The target is an EVE domain-containing protein from Gammaproteobacteria, and the sequence shown may be only one domain of it.

Target sequence: MNYWIFQCKKEKYDISSSEVLFSGMTGWWKANQYRSDMSVGDVVFFWLAGDAHYRGIYGRGEITSKPYQWQSESKKGYSVDVICSRRLDQPILATDVKSVRDLANIQILNMPMGSNFLLSKSEGLILEELFANRVKEQDHER

The binding site combines β-strand residues (G24, M25, T26, W28, Y68, W70, S79, I83) with loop residues (K10 to D14, E19, V20, F22, and S72 to K75). It offers aromatic surface, mainly W28 and W70, bordered by loops that carry both lysines and acids.

The binder is a 77-residue minibinder made of three helices.

Starting binder: SEEEEAELAADLLDQAERLQKVLDDIKAGKATPIKRISGINLLKYLIGKAKNPEIKARLESIKREMEEVHAEIEAAQ

Predicted starting complex, target first:
Amino acid sequence: MNYWIFQCKKEKYDISSSEVLFSGMTGWWKANQYRSDMSVGDVVFFWLAGDAHYRGIYGRGEITSKPYQWQSESKKGYSVDVICSRRLDQPILATDVKSVRDLANIQILNMPMGSNFLLSKSEGLILEELFANRVKEQDHER
Amino acid sequence: SEEEEAELAADLLDQAERLQKVLDDIKAGKATPIKRISGINLLKYLIGKAKNPEIKARLESIKREMEEVHAEIEAAQ
């Protein structure tokens, strides 16, 4: 089982909106050069690129399909299907991620080009814990 | 820029084809309720971003039909 960050840009797909990303929703994402490492059940953290005010993780999900070819009139490439298992009310900002020593050098923080970022096993487990703690904090504040 | 607008148009046309397939799957009885809702929500979002009137009209047509089929399925249950 692998851990991923899937990144989108606010101007293309603004996951800061709960209308766009919500718990239980299904969708598809680009699965480019790293697709041979993608499997059903892999964990995905949904990342919004951009300004420090909102840059970060807005949800967690899972890959629900094998990589498949998609071709339209305008585009050709590979995709995977995903489900969002949990949306965050408040995101884990990139600055929060950077403050965790073992996450401070993950690729997306320093070289944020591309849509799919494979995490090491330890990075994935630490992000899972950070996400779970964020969920607990938000549930208590309700 | 012209490059940004062309990329937006290409992206929206691709999304329209993907959402047409979702609509086809709904009509064939192959889509879950959440897949129907996810598709309709995405269509609302993409229509708001569309600048090209032909692309916008295509997305609106898909959304109208998806909403109609969704409503028919919900009423039958």
């Amino acid at each position: 089982m692998n851990y991923w960050i899937f990144q989108c840009k606010k101007e293309k797909y603004d996951i800061s909106s709960s209308e766009v990303l919500f718990s239980g929703m299904t969708g598809w994402w680009k699965a480019n050069q790293y697709r041979s490492d993608m499997s059903v059940g892999d964990v995905v953290f949904f990342w919004l690129a951009g300004d420090a005010h909102y840059r970060g993780i807005y949800g967690r999900g899972e890959i629900t399909s094998k990589p498949y070819q998609w071709q339209s009139e305008s585009k050709k490439g590979y995709s995977v299907d995903v489900i969002c298992s949990r949306r965050l009310d408040q995101p884990i900002l990139a600055t929060d991620v950077k403050s965790v020593r073992d996450l401070a050098n993950i690729q997306i923080l320093n070289m944020p080009m591309g849509s799919n970022f494979l995490l090491s096993k330890s990075e994935g487990l630490i992000l899972e814990e950070l996400f779970a703690n964020r969920v607990k904090e938000q549930d208590h504040e309700r | 820029s012209e490059e940004e607008e062309a990329e937006l148009a290409a992206d929206l046309l691709d999304q329209a084809e993907r959402l047409q397939k979702v609509l086809d799957d709904i009509k064939a009885g192959k889509a879950t309720p959440i897949k129907r809702i996810s598709g309709i929500n995405l269509l609302k979002y993409l229509i708001g971003k569309a600048k090209n009137p032909e692309i916008k009209a295509r997305l609106e047509s898909i959304k109208r039909e998806m909403e109609e089929v969704h409503a028919e399925i919900e009423a039958a249950q």

Helices 1 and 2 face the target, and helix 3 makes no contact with it. In helix 1, E7 and D11 pair with target lysines, D14 hydrogen-bonds to W70 and S72, and R18 and L19 lie on W28. In helix 2, L42 and Y45 cover Y13, while S38 and K49 hydrogen-bond to the target's backbone.

Everything below about structure or binding is a structure prediction model's best guess, plausible but never tested at the bench. Each variant is compared with the incumbent, the best design so far.

## Variant 1: E7R + L13K + R18E + K35F

This variant ranks far worse than the starting design, which remains the incumbent. In helix 1, E7 forms salt bridges with K12 and K75, L13 only grazes S74, and R18 lies on W28 and W70 while hydrogen-bonding to S79. K35, in helix 2, is at the edge of T26. With all four changed, the model finds no placement it trusts. One likely factor is charge: E7R sets a positive side chain against two target lysines.

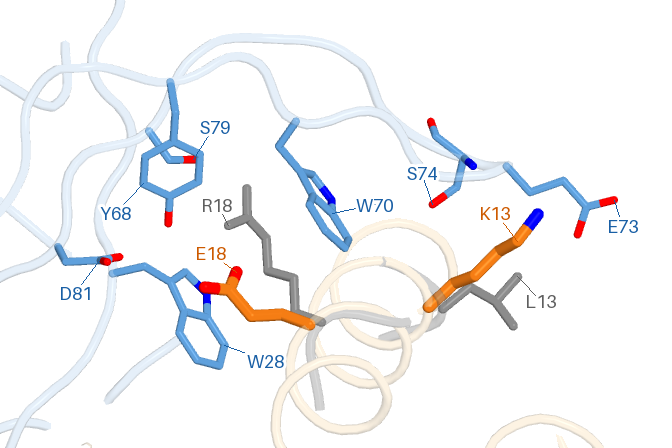
R18E and L13K laid onto the starting design's pose, near W28, W70, S74 and S79 (old side chains gray, new ones orange, target residues blue). The close-ups each come from a single predicted structure, whose polar contacts are dashed; the text follows the consensus of the predictions, so the two can differ.

## Variant 2: A6E + K35E

The pair ranks better and becomes the new incumbent. Position 6, in helix 1, has no steady target contact before or after. At position 35, in helix 2, lysine just reaches T26, whereas glutamate rests against it. That is a small change, and the contacts do not show which substitution matters or fully explain the gain.

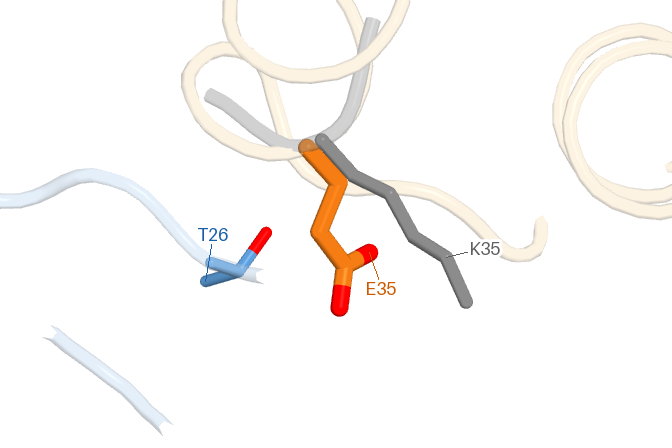
K35E beside T26 of the target.

## Variant 3: D14V + Y45L

Here the variant ranks far worse, so the incumbent stays. D14, in the middle of helix 1, hydrogen-bonds to W70 and S72 and sits against S72 and K75; its backbone also hydrogen-bonds to S74. Y45, in helix 2, covers Y13, D14 and V20 of the target and hydrogen-bonds to the backbone of target D14. The predicted pose is no longer reliable. Valine's side chain cannot hydrogen-bond, which probably hurts beside W70 and S72, though Y45L may contribute as much.

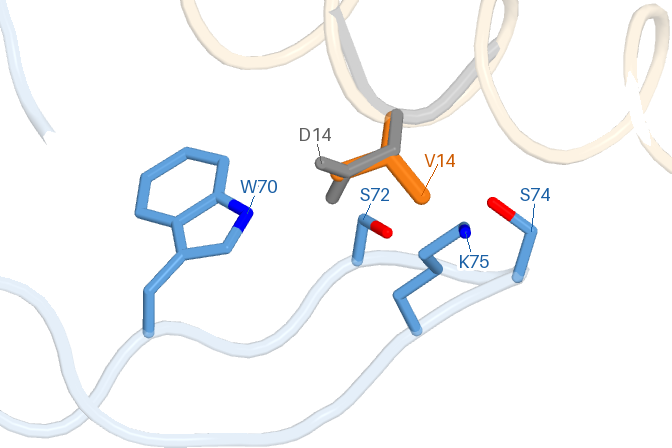
D14V laid onto the incumbent's pose, near W70, S72, S74 and K75.

## Variant 4: D11E + D14I + I34D + E35D

Again the ranking is far worse, and nothing is carried forward. D11 has a salt bridge with K75, and D14 holds W70 and S72. In helix 2, I34 packs against M25 and E35 against T26. None of these contacts can be read with confidence in the variant. I34D may be costly because it places a charge beside nonpolar M25, but four changes at once leave the cause open.

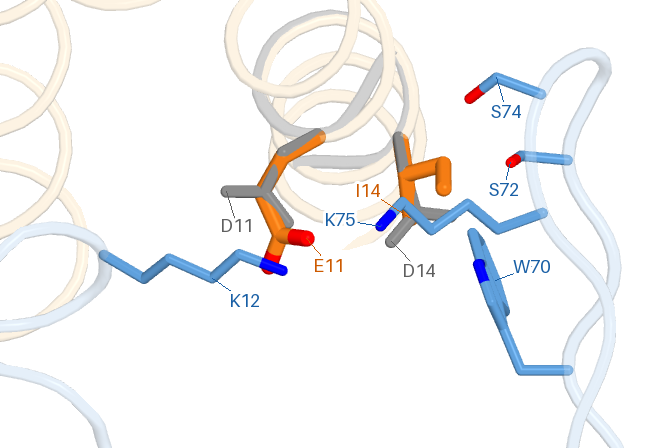
D14I and D11E laid onto the incumbent's pose, near K12, W70, S72 and K75.

## Variant 5: E7Y + A10G + E35L + L42F

This combination ranks far worse; the incumbent is unchanged. E7 holds K12 through a salt bridge, and A10, one turn further along helix 1, hydrogen-bonds to S74 through its backbone. In helix 2, E35 touches T26 and L42 packs on W28. The model cannot settle on a pose for the new version. Tyrosine at position 7 carries no negative charge to pair with K12, a plausible part of the loss.

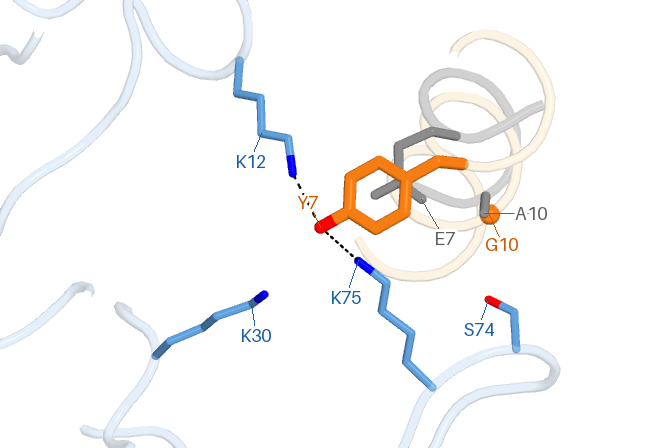
E7Y and A10G near K12, S74 and K75.

## Variant 6: E17H + R18Y

The two substitutions together rank far worse, and the incumbent holds. E17 lies against W70 and S72, and its side chain hydrogen-bonds to the backbone of E73, even though the two acids' like charges sit close together. Its neighbor R18 spans W28 and W70 and hydrogen-bonds to Y68 and S79. Afterward the pose is uncertain. Tyrosine is aromatic but lacks arginine's broad charged end, which can form several hydrogen bonds at once; that may be what is missed.

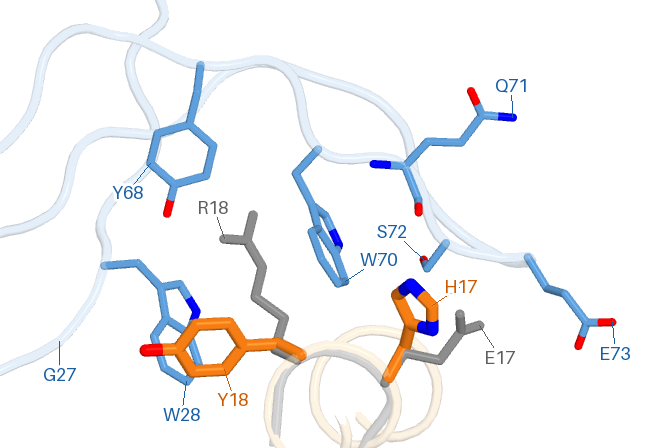
R18Y and E17H laid onto the incumbent's pose, near W28, Y68, W70 and E73.

## Variant 7: E7T + L13Y + D14E + E35I

Far worse is the ranking here too, and the incumbent remains. The substitutions replace E7 at K12, L13 at the fringe of S74, D14 at W70 and S72, and E35 at T26. No dependable pose results. D14E is instructive because it keeps the negative charge and the ability to hydrogen-bond. If it contributes to the loss, glutamate's extra length may be the problem.

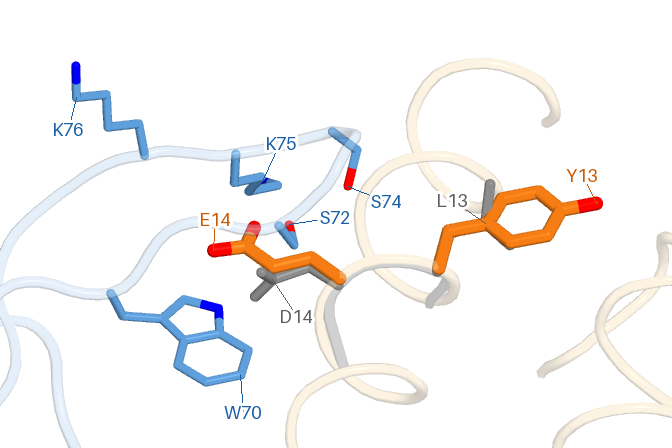
D14E and L13Y laid onto the incumbent's pose, near W70, S72, S74 and K75.

## Variant 8: E7Y + A10E + N41D + Y45R

The variant ranks far worse than the incumbent, which is kept. Helix 1 loses E7, the partner of K12, and has A10 replaced where its backbone meets S74. In helix 2, N41 packs on F22, and Y45 covers Y13, D14 and V20. The model offers no pose worth reading in detail. Y45R, like Y45L before it, removes an aromatic ring from a patch that includes Y13 and V20, which may weaken the packing.

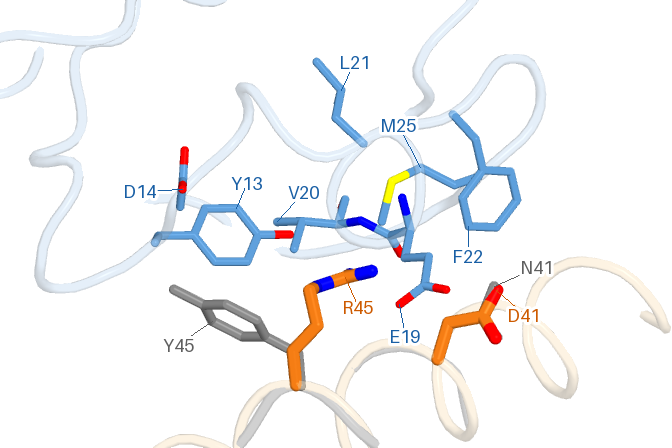
Y45R and N41D laid onto the incumbent's pose, near Y13, D14, V20 and F22.

## Variant 9: E7A + D14F + S38A + L42I

With these four substitutions the design ranks far worse, and the incumbent continues. E7 and D14 have the roles already described. S38, in helix 2, sits against T26 and hydrogen-bonds to its backbone, and L42 packs on W28. Confidence in the pose is lost. Phenylalanine at 14 and alanine at 38 both lack a side chain that can hydrogen-bond, so polar contacts at both helices are probably given up.

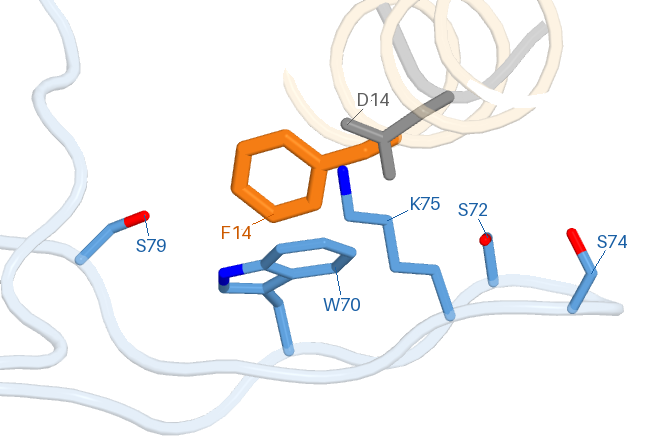
D14F near W70, S72, S74 and K75.

## Variant 10: L13I + E17Q + R18K + I37G

This set also ranks far worse, leaving the incumbent in place. L13 barely meets S74, and I37, in helix 2, has no steady target contact. E17 and R18 do more, at W70, S72 and E73 and at W28, Y68, W70 and S79 respectively. The resulting pose is not trustworthy. R18K preserves the positive charge but swaps arginine's broad end for a smaller one, so charge alone may not be enough here.

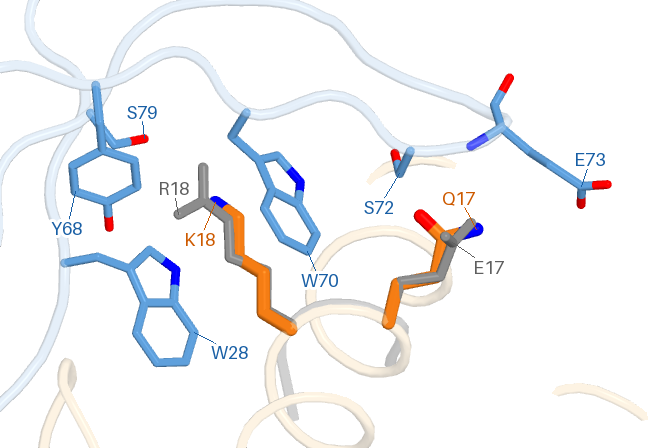
R18K and E17Q laid onto the incumbent's pose, near W28, Y68, W70 and E73.

## Variant 11: G39A + N41I + K49L

The trio ranks better, and all three substitutions enter the new incumbent. All are in helix 2. Position 39 has no steady target contact before or after. Isoleucine at 41 still packs on F22, as asparagine did. At 49, lysine's hydrogen bonds to the backbone of E11 and K12 give way to leucine packing on K12. Elsewhere, D11 gains a salt bridge with K12, while E17 loses its packing on W70. Removing a positive charge beside K12 may help, though no substitution is tested alone.

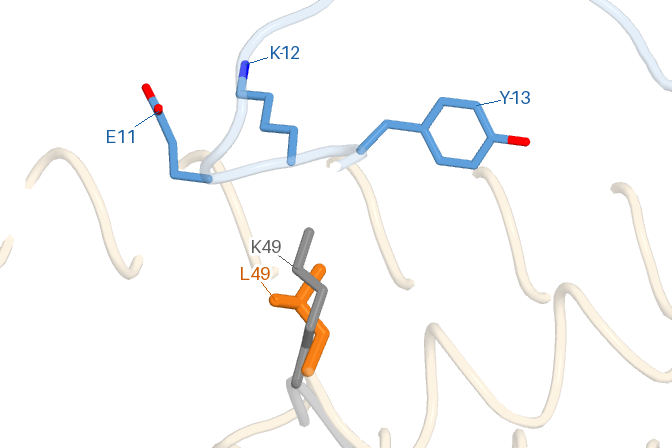
K49L near E11, K12 and Y13.

## Variant 12: E35L + L42V

This pair ranks far worse, and the incumbent is retained. Position 35 merely brushes T26 with either residue. L42 packs on W28, but valine there only skims Y13 and M25. R18 also loses its hydrogen bond to Y68, and L49 its packing on K12, while Q15 gains contact with W28 and E17 with W70. Valine is smaller than leucine, which may explain why it no longer covers W28.

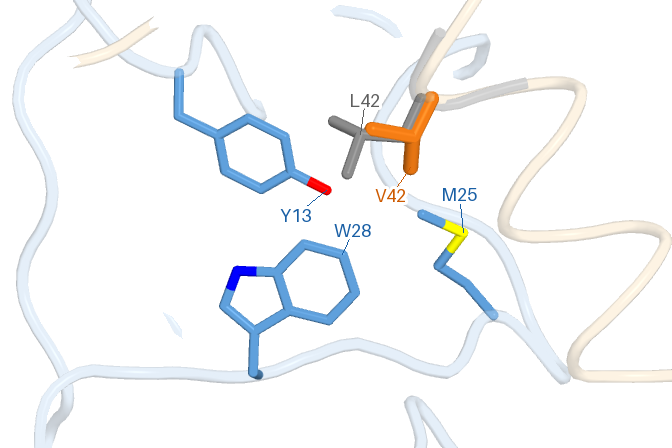
L42V near Y13, M25 and W28.

## Variant 13: E54K + I62L + M66F + A75R

Four substitutions in helix 3 give a variant that ranks far worse, so the incumbent stands. None of these positions touches the target before or after. The only shifts are in helix 1, where V22 loses its packing on W28 and Q15 gains some. The contacts do not explain so large a drop.

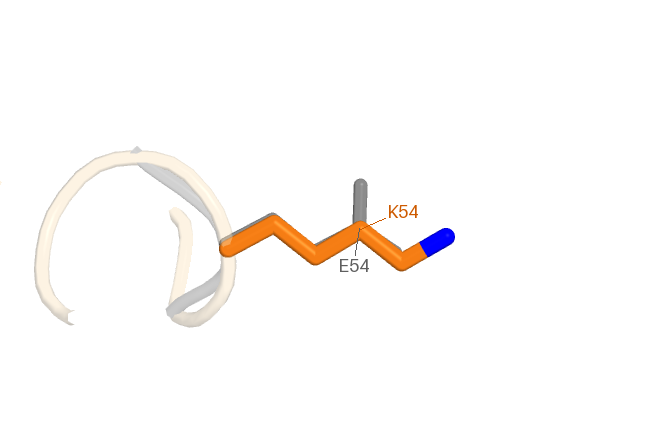
E54K in helix 3, with no target residue close enough to be drawn.

## Variant 14: Q15L + I34K + I41N + L49K

The incumbent survives this variant, which ranks far worse. Leucine at 15 packs on W28 where glutamine hydrogen-bonded to it. Lysine at 34 barely reaches S23 and G24. Positions 41 and 49 return to their starting residues: N41 leaves F22 for a faint touch on E19, and K49 hydrogen-bonds to the backbone of E11 instead of packing on K12. S38 also loses its contacts with T26. Polar asparagine probably suits aromatic F22 less well than isoleucine does.

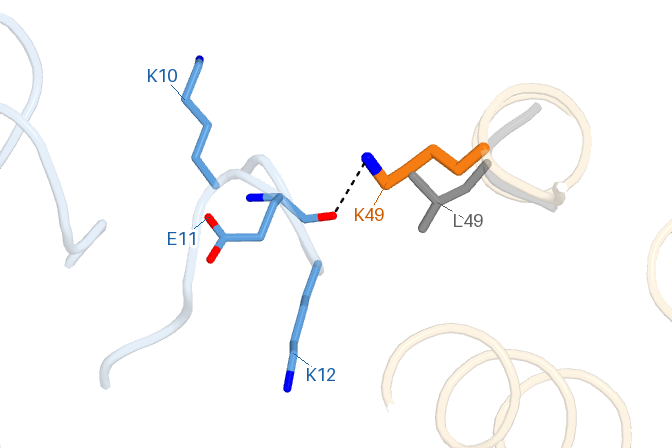
L49K near K10, E11 and K12.

## Variant 15: D14L + K21E + E35D

Once more the ranking is far worse, and the incumbent does not change. D14 makes its hydrogen bonds to W70 and S72, K21 lies against W70 further along helix 1, and E35 just meets T26. The variant yields no clear pose. Leucine, like the other nonpolar residues tried at 14, cannot replace the side chain's hydrogen bonds, a likely contributor alongside the other two changes.

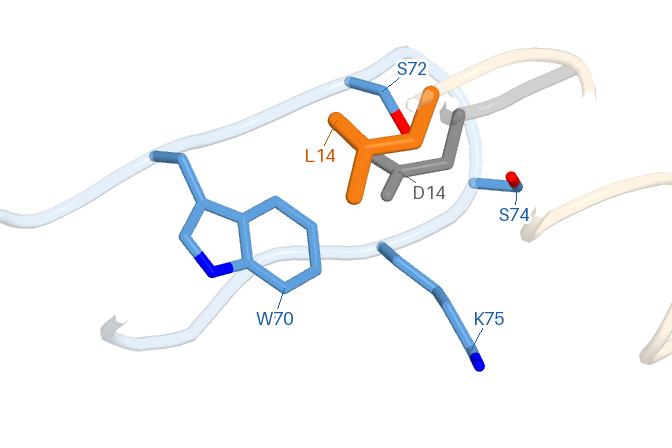
D14L near W70, S72, S74 and K75.

## Variant 16: Q15K + V22I + I34L + E35K

This variant ranks better and becomes the incumbent. Lysine at 15 hydrogen-bonds to the backbone of K12 and packs on W28, replacing glutamine's hydrogen bond to W28. Isoleucine at 22 stays on W28. Leucine at 34 lightly touches G24, T26 and I83, and position 35, now lysine again, still only grazes T26. S38 gains packing on M25, but D11 loses its salt bridge with K12 and D14 its backbone hydrogen bond to S74. Isoleucine's larger nonpolar surface may suit W28, though the gain belongs to the set.

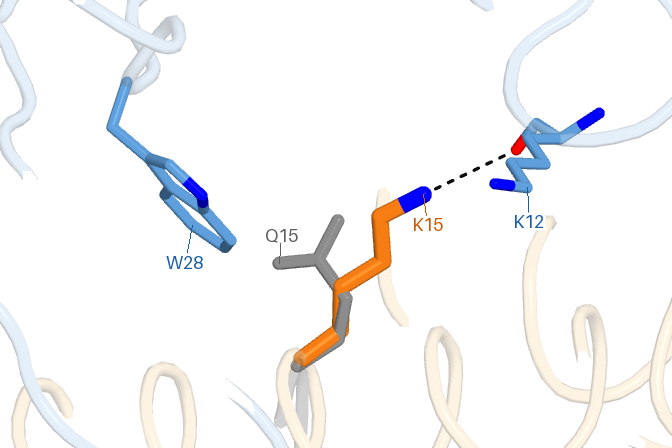
Q15K near K12 and W28.

## The best design and what the target wants

The last incumbent is the best design overall, and it ranks far better than the starting one. It carries A6E, Q15K, V22I, I34L, G39A, N41I and K49L, and the model is confident in its interface.

Final binder: SEEEEEELAADLLDKAERLQKILDDIKAGKATPLKRISAIILLKYLIGLAKNPEIKARLESIKREMEEVHAEIEAAQ

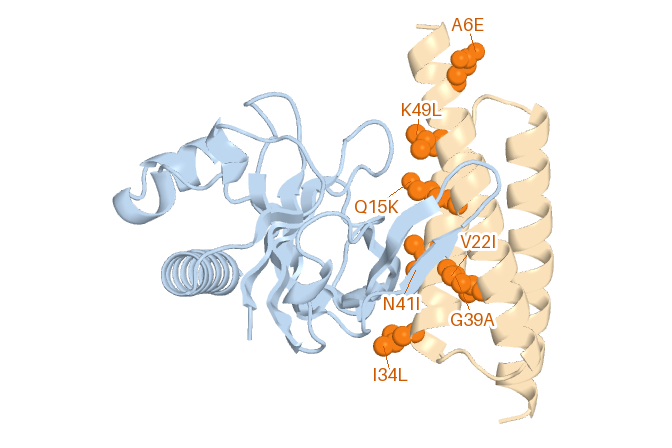
The whole final complex, with the target pale blue, the binder pale orange and the side chains that differ from the start as orange spheres.

The predictions favor a binder whose helix 1 covers W28 and W70 while its polar side chains serve the nearby strands and loops. Position 14 looks most demanding: valine, isoleucine, phenylalanine, leucine and even glutamate all appear in variants that rank far worse, so aspartate is the safest choice. Position 18 favors arginine over glutamate, tyrosine or lysine. An acid at 7 or 11 suits the target's lysines, and every replacement of E7 comes in a losing set. At 15, lysine appears in a better-ranked set and leucine in a worse one.

In helix 2, position 42 favors leucine, since phenylalanine, isoleucine and valine all accompany large drops. Y45 seems worth keeping for Y13 and V20, and S38 for T26. Nonpolar residues look suitable at 34, 41 and 49, near G24, F22 and K12. Position 35 is less clear, because both glutamate and lysine occur in better-ranked sets.

What to avoid, on these predictions, is positive charge at 7, a nonpolar side chain at 14, and charge at 34. Helix 3 also deserves caution despite its distance from the target. Nearly every variant combines several substitutions, so these are leanings about positions, not proven effects of single residues.